Side-chain substitutions in a minibinder against a bacterial Asn/Gln amidotransferase domain-containing protein

The starting design was a 79-residue minibinder that laid its second and third helices against a mostly helical face of the target, a bacterial Asn/Gln amidotransferase domain-containing protein. All structures and binding effects here were computed, and none is an experimental finding.

Target sequence: MVVIKRLVKQRQDSIEQFTAGGRADLAQAEEAEMAILKTYLPAEMPTDQIKAIALAKKTELGINDRAKIGILVGAVMKETKGQTDGKIVKEIVESLF

Starting binder: SRRRRRRRLRRRLNRLADELEDAIDDEDASVEQLLEGLDEFRKAFHKFLKSMDAKDESAVASALALRQRVIRKLQRRRQ

This is the structural model for those sequences.
Amino acid sequence: MVVIKRLVKQRQDSIEQFTAGGRADLAQAEEAEMAILKTYLPAEMPTDQIKAIALAKKTELGINDRAKIGILVGAVMKETKGQTDGKIVKEIVESLF
Amino acid sequence: SRRRRRRRLRRRLNRLADELEDAIDDEDASVEQLLEGLDEFRKAFHKFLKSMDAKDESAVASALALRQRVIRKLQRRRQ
Repeated sequence: MVVIKRLVKQRQDSIEQFTAGGRADLAQAEEAEMAILKTYLPAEMPTDQIKAIALAKKTELGINDRAKIGILVGAVMKETKGQTDGKIVKEIVESLF
Repeated sequence: SRRRRRRRLRRRLNRLADELEDAIDDEDASVEQLLEGLDEFRKAFHKFLKSMDAKDESAVASALALRQRVIRKLQRRRQ
């Protein structure tokens, strides 16, 4: 996972460079390869879906105390089955308090 | 010379493309093997591009076509 994300970032950087240089043909090759690389990554869940899960879990577990944010983050991470970045989940959960 | 260096870079690019395409055809090749080959091939492609100047459009187009062929082969394997 870490290696694949690095490879994707390298393609993103190359897309920007070739596009700025007027080489759409070279950029298109980078884009096509990046799309293939992304198929090896877990699908990212939409932010609004993560928020809906977090709200549902907050209600289910009765969590209203900021001290219990970690418990809610853990529950949301488990529900999303690793399809999300833990930093994103934490930010969304924090926004509910 | 620059011309000799460019020929060496192109030969390496061709060799890495062939090796990667063989790995793509190999049902037992691991994802790690494919990604390593892809990364090495991409690095060789970029090194070849850096050895070219604006007047080498035919050579760049030829190398790009090779890369596109490899990408299409990868796409077919993923389907």

Binder helix 2 ran from target Ile4 and Tyr40, past a polar patch around target Arg11 and Glu30, to target Phe18 and Leu26. Helix 3 followed the target from Asp25 to Tyr40. Every substitution was in the binder, and each candidate was built on and compared with the reference, meaning the best design so far.

1. The first candidate was p.Asp39Ser/p.Leu64Met/p.Ile71Val. Asp39 in helix 2 had touched target Leu7, while in helix 3 Leu64 had met target Asp25 and Leu26, and Ile71 target Ala29, Ala32 and Glu33. Predicted affinity fell sharply. No reliable pose emerged, perhaps because packing was disturbed on both helices at once.

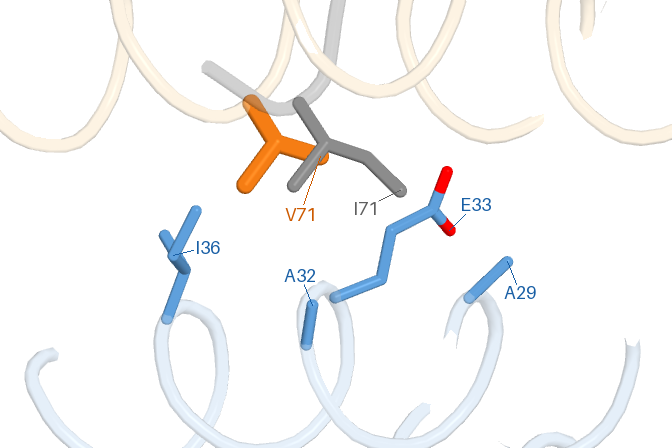
The p.Ile71Val site with target Ala29, Ala32, Glu33 and Ile36; close-ups show old side chains gray, new ones orange and target residues blue. Throughout, dashed lines are the polar contacts of just the one model drawn; the text goes by what most predictions agree on, which may be fewer bonds.

2. In p.Arg42Leu/p.Arg67Asn, two central arginines changed. Arg42 in helix 2 had hydrogen-bonded to target Gln10 and Ser14 and formed a salt bridge with target Glu30; Arg67 in helix 3 had paired with target Glu30 and Glu33. Predicted affinity was far lower, and the binder could not be placed with confidence. Neutral replacements probably left those glutamates short of partners.

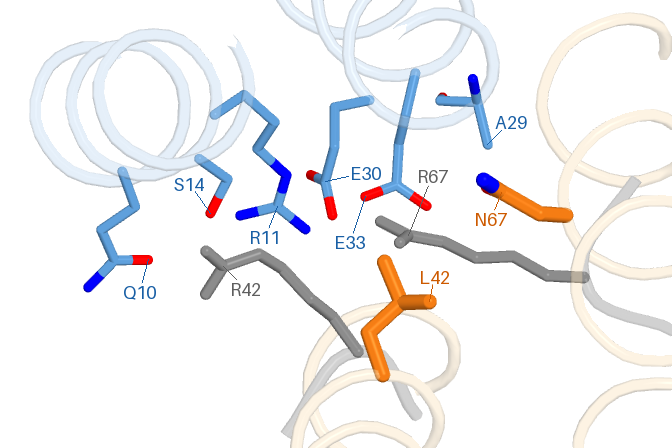
The p.Arg42Leu/p.Arg67Asn variant laid onto the earlier pose, with target Gln10, Ser14, Glu30 and Glu33.

3. Along helix 3, p.Leu64Ala/p.Ile71Tyr/p.Gln75Lys replaced residues resting near target Leu26, Ala29 and Ile36, respectively. The set was predicted to be very harmful. Without a trustworthy pose, a gap at position 64 and crowding by tyrosine remained only possible explanations.

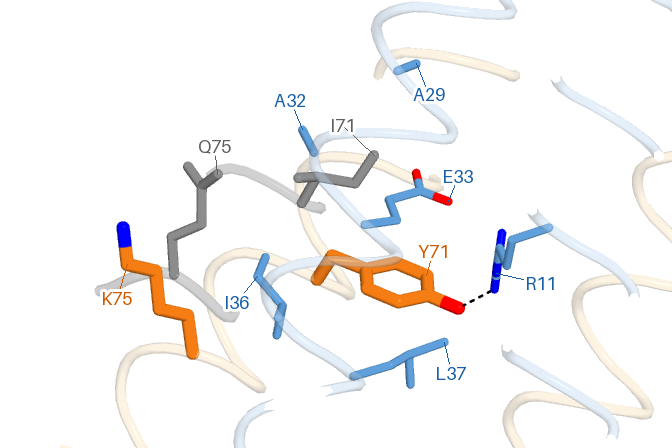
The p.Ile71Tyr/p.Gln75Lys sites beside target Ala29, Ala32, Glu33 and Ile36.

4. Next came p.Ile71Asn/p.Arg78Ile. Ile71 had sat against the target helix around Ala29, and Arg78, at the end of helix 3, had hydrogen-bonded to target Thr39 and leaned on target Tyr40. Predicted affinity fell steeply. Asn71 touched target Glu33 and Ile36, while Ile78 kept only the tyrosine contact. Either a polar amide in a packing position or the lost hydrogen bonds could have been responsible.

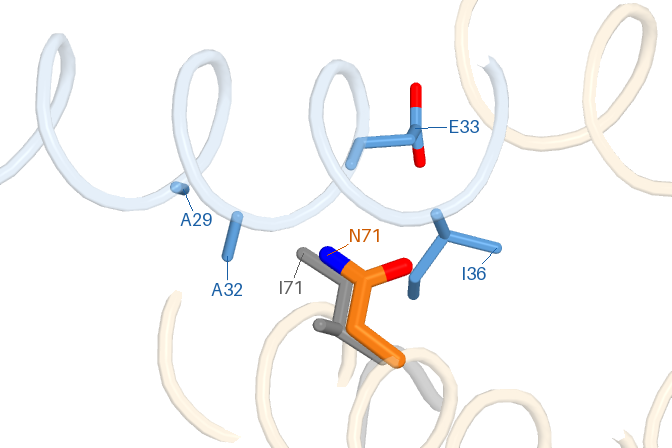
The p.Ile71Asn site facing target Ala29, Ala32, Glu33 and Ile36.

5. Before p.Leu34Ala/p.Leu35Phe/p.Arg67Gln, Leu34 in helix 2 had grazed target Tyr40, Leu35 had contacted target Ile4 and Tyr40, and Arg67 had bridged target Glu30 and Glu33. Much lower predicted affinity followed, with no dependable pose. Losing the charge at 67 was a plausible cause, though inseparable from the other changes.

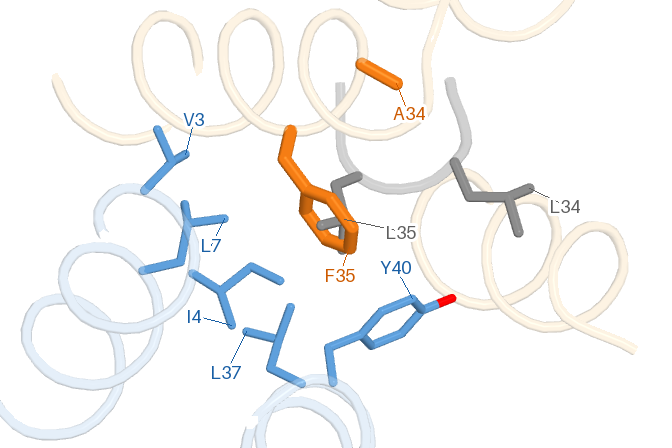
The p.Leu34Ala/p.Leu35Phe sites with target Ile4, Leu7, Leu37 and Tyr40.

6. The substitutions p.Leu38Met/p.Ala61Gln/p.Gln75Glu spanned both helices. Leu38 had lain against target Glu33 and Leu37, Ala61 had lacked a steady partner, and Gln75 had touched target Ile36. Predicted affinity rose, and this became the reference. Met38 and Glu75 kept the old contacts, while Gln61 hydrogen-bonded to target Asp25. Binder Glu57 gained a salt bridge with target Arg23, despite nearing the like-charged Asp25, and binder Ile71 lost contact with target Glu33. The new polar links may explain the gain, but no substitution was tested alone.

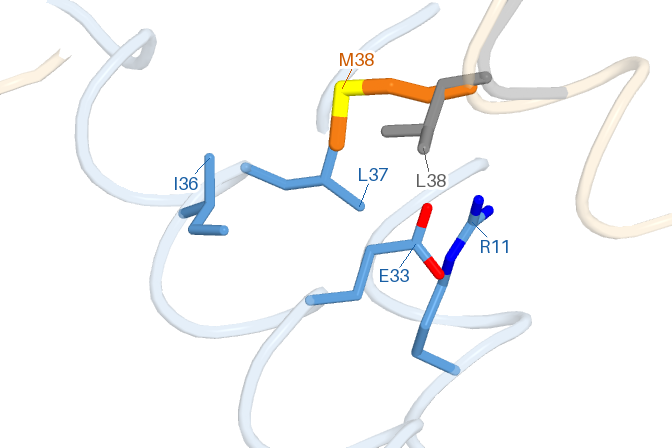
The p.Leu38Met site among target Arg11, Glu33, Ile36 and Leu37.

7. With p.Val60Ile/p.Arg78Glu, helix 3 changed where Val60 had brushed target Arg23 and Arg78 had engaged target Thr39 and Tyr40. Predicted affinity was much lower. Ile60 stayed marginal, and Glu78 traded the earlier contacts for a hydrogen bond to target Tyr40. A negative charge may have suited this spot poorly, especially near binder Glu75.

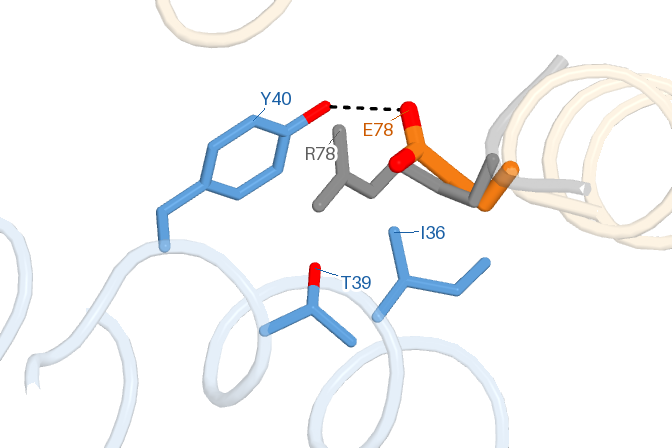
The p.Arg78Glu site with target Ile36, Thr39 and Tyr40.

8. Candidate p.Leu34Ile/p.Arg42Met/p.Glu57Lys altered a glancing contact with target Tyr40, the polar network around target Glu30, and the salt bridge to target Arg23. It was predicted to be strongly harmful and yielded no convincing pose. Methionine presumably could not replace arginine's bonds, and Lys57 may have repelled target Arg23.

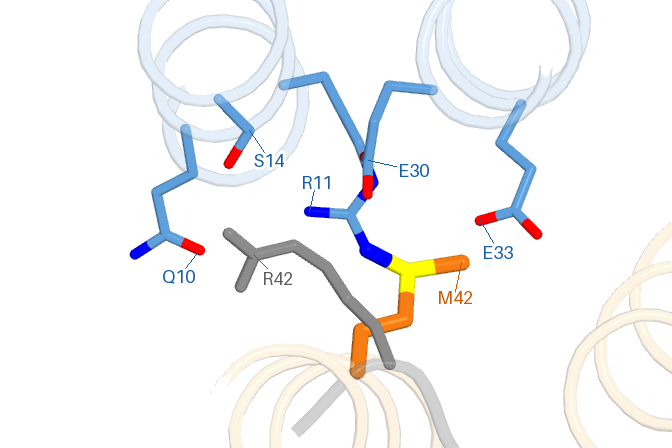
The p.Arg42Met site with target Gln10, Arg11, Ser14 and Glu30.

9. In p.Leu35Met/p.Asp39Ala/p.Leu74Ala, the outgoing Leu35 had touched target Ile4, Leu7 and Tyr40, Asp39 target Leu7, and Leu74 in helix 3 target Ile36. Predicted affinity fell a long way. The pose was uncertain, but the two alanines may have left hydrophobic target surface uncovered.

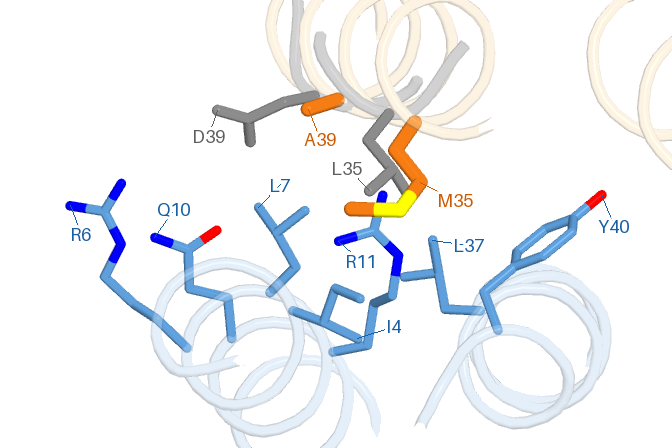
The p.Leu35Met/p.Asp39Ala sites near target Ile4, Leu7, Arg11 and Tyr40.

10. The combination p.Asp39Tyr/p.Ile71Asn/p.Arg78Ser replaced partners of target Leu7, of Ala29, and of Thr39 and Tyr40, respectively. Far lower predicted affinity resulted. Tyr39 only skimmed target Leu7 and Gln10, and Ser78 touched target Tyr40 without bonding to Thr39. Asn71 hydrogen-bonded to the backbone of target Ala29 and met Glu33 and Ile36, apparently too little to offset the losses.

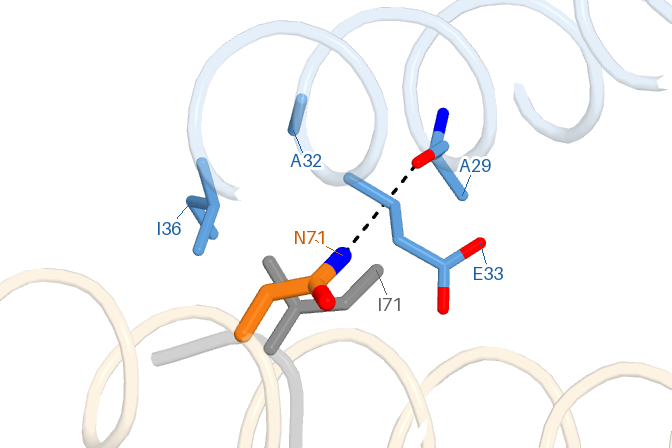
The p.Ile71Asn site alongside target Ala29, Ala32, Glu33 and Ile36.

11. For p.Ile71Trp/p.Arg78Leu, the old contacts were Ile71 with target Ala29 and Arg78 with target Thr39 and Tyr40. The pair was predicted to be very harmful. Trp71 lay on target Glu33 and Ile36, and Leu78 met target Tyr40, with a backbone hydrogen bond. Binder Leu35 lost target Ile4 and Tyr40 while gaining Leu37, and binder Met38 lost target Glu33, suggesting that the bulky indole unsettled neighbouring packing.

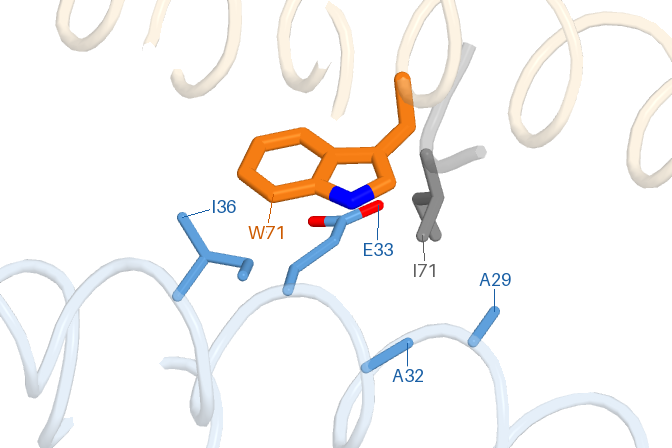
The p.Ile71Trp site with target Ala29, Ala32, Glu33 and Ile36.

12. Candidate p.Leu74Ile/p.Arg78Lys changed the leucine on target Ile36 and the arginine on target Thr39 and Tyr40. It was predicted to be harmless, with no clear gain, so the reference stayed. Both new residues kept those partners, although the bond to the threonine's backbone went, and binder Asp39 gained a salt bridge with target Arg11. Similar chemistry probably did a similar job.

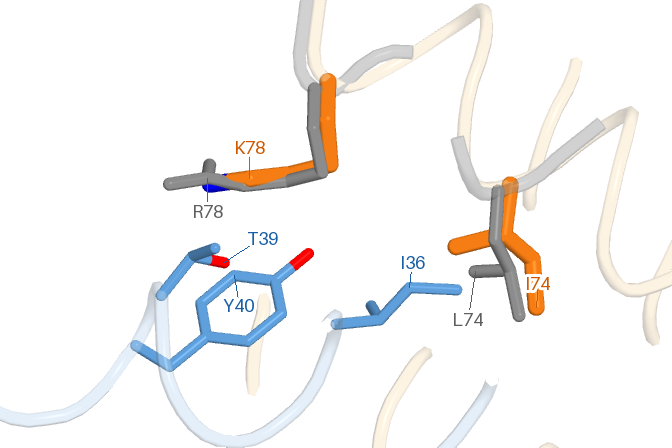
The p.Leu74Ile/p.Arg78Lys sites beside target Ile36, Thr39 and Tyr40.

13. In p.Arg42Asp/p.Leu74Trp, the arginine bonded to target Gln10, Ser14 and Glu30 was exchanged along with the leucine on target Ile36. Predicted affinity fell heavily, and no pose could be trusted. Aspartate may have repelled target Glu30, with tryptophan's bulk a possible further cost.

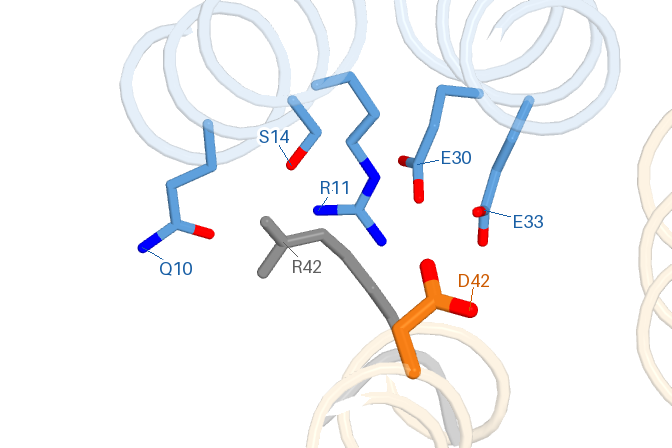
The p.Arg42Asp site, with the variant laid onto the earlier pose, near target Gln10, Arg11, Ser14 and Glu30.

14. Then came p.Arg42Ser/p.His46Lys/p.Ile71Met. Arg42 and its helix 2 neighbour His46 had both bonded to target Glu30, His46 had also rested on target Phe18, and Ile71 on target Ala29. Predicted affinity was far lower. In a shifted pose, Ser42 hydrogen-bonded to target Arg11, Lys46 had no steady partner, and Met71 met target Glu33, Ile36 and Leu37. Binder Met38 and Phe45 lost their packing, suggesting that the polar network had helped position helix 2.

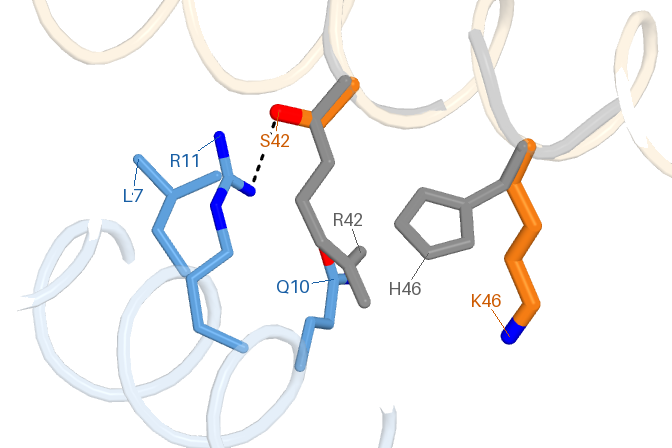
The p.Arg42Ser/p.His46Lys sites, with the old binder laid onto the new pose, near target Leu7, Gln10 and Arg11.

15. The pair p.Leu35Phe/p.Arg78Leu replaced the leucine touching target Ile4, Leu7 and Tyr40 and the arginine engaging target Thr39 and Tyr40. Predicted affinity was higher, making this the reference. Phe35 reached target Ile4, Ile36, Leu37 and Tyr40, whereas Leu78 only brushed target Ile36 and Tyr40. Binder Asp39 paired with target Arg11, and binder Ile71 regained target Glu33. The ring probably filled the hydrophobic patch better, though it was not tested alone. The result also pointed to the accompanying substitutions as the likelier trouble in candidates 5 and 11.

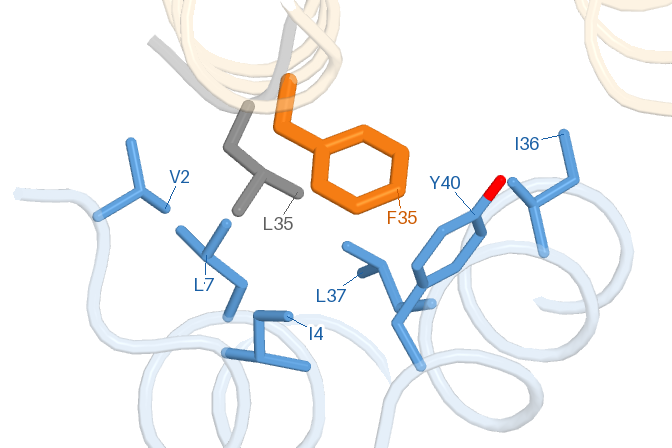
The p.Leu35Phe site among target Ile4, Leu7, Ile36, Leu37 and Tyr40.

16. Candidate p.Glu27Pro/p.His46Ile/p.Ala54Pro changed two loop residues without steady target contacts, plus the histidine on target Phe18 and Glu30. Predicted affinity fell greatly. Ile46 scarcely reached target Ser14 and Glu30, and neither proline found a partner. Losing histidine's packing and hydrogen bond was a likely cause, although the prolines may also have strained the loops.

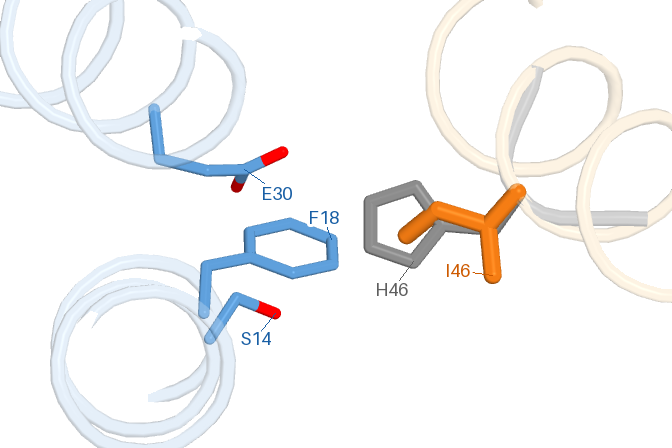
The p.His46Ile site with target Ser14, Phe18 and Glu30.

17. In p.Arg12Glu/p.Phe48Leu, neither Arg12 in helix 1 nor Phe48 in helix 2 had steadily touched the target. Predicted affinity was essentially unchanged, and the reference was kept. The replacements made no lasting contacts either, which probably explained the indifference.

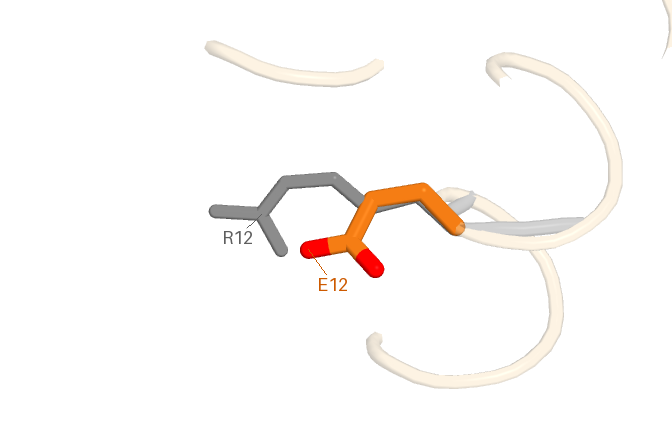
The p.Arg12Glu site, with no target residue close enough to draw.

The best design overall was candidate 15, carrying p.Leu35Phe/p.Leu38Met/p.Ala61Gln/p.Gln75Glu/p.Arg78Leu. Its predicted affinity was far higher than the starting design's, and its interface was modelled with confidence.

Final binder: SRRRRRRRLRRRLNRLADELEDAIDDEDASVEQLFEGMDEFRKAFHKFLKSMDAKDESAVQSALALRQRVIRKLERRLQ

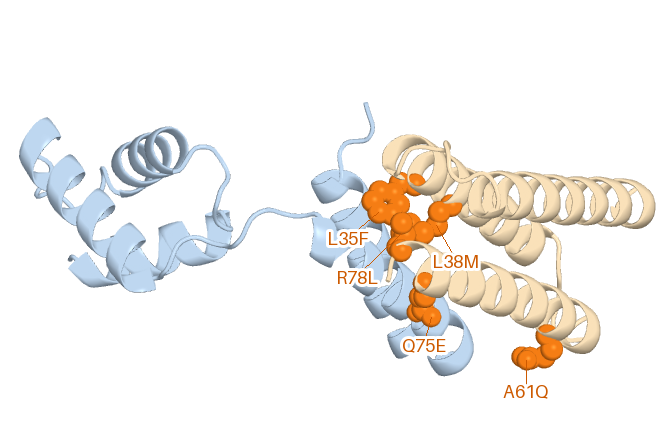
The final complex, with the target pale blue, the binder pale orange and side chains differing from the start as orange spheres.

The predictions favored a polar centre flanked by hydrophobic packing. Binder Arg42, His46 and Arg67 converged on target Glu30, with Arg67 also pairing with target Glu33 and Asp39 with target Arg11. Every candidate replacing any of these four had far lower predicted affinity, although each carried other changes too.

On one flank, the favored side chains were an aromatic Phe35 and nonpolar Met38, Ile71 and leucine or isoleucine at 74, covering the surface around target Ile4, Ala29, Ile36, Leu37 and Tyr40. On the other, binder Phe45, Leu49 and Leu64 covered target Phe18 and Leu26, while acidic Glu57 and hydrogen-bonding Gln61 met target Arg23 and Asp25. Position 78 accepted arginine, lysine or leucine in suitable combinations. The predictions disfavored combinations that removed or reversed the central charges, cut interface leucines down to alanine, put an acid at 78, or made Ile71 smaller, longer, aromatic or polar.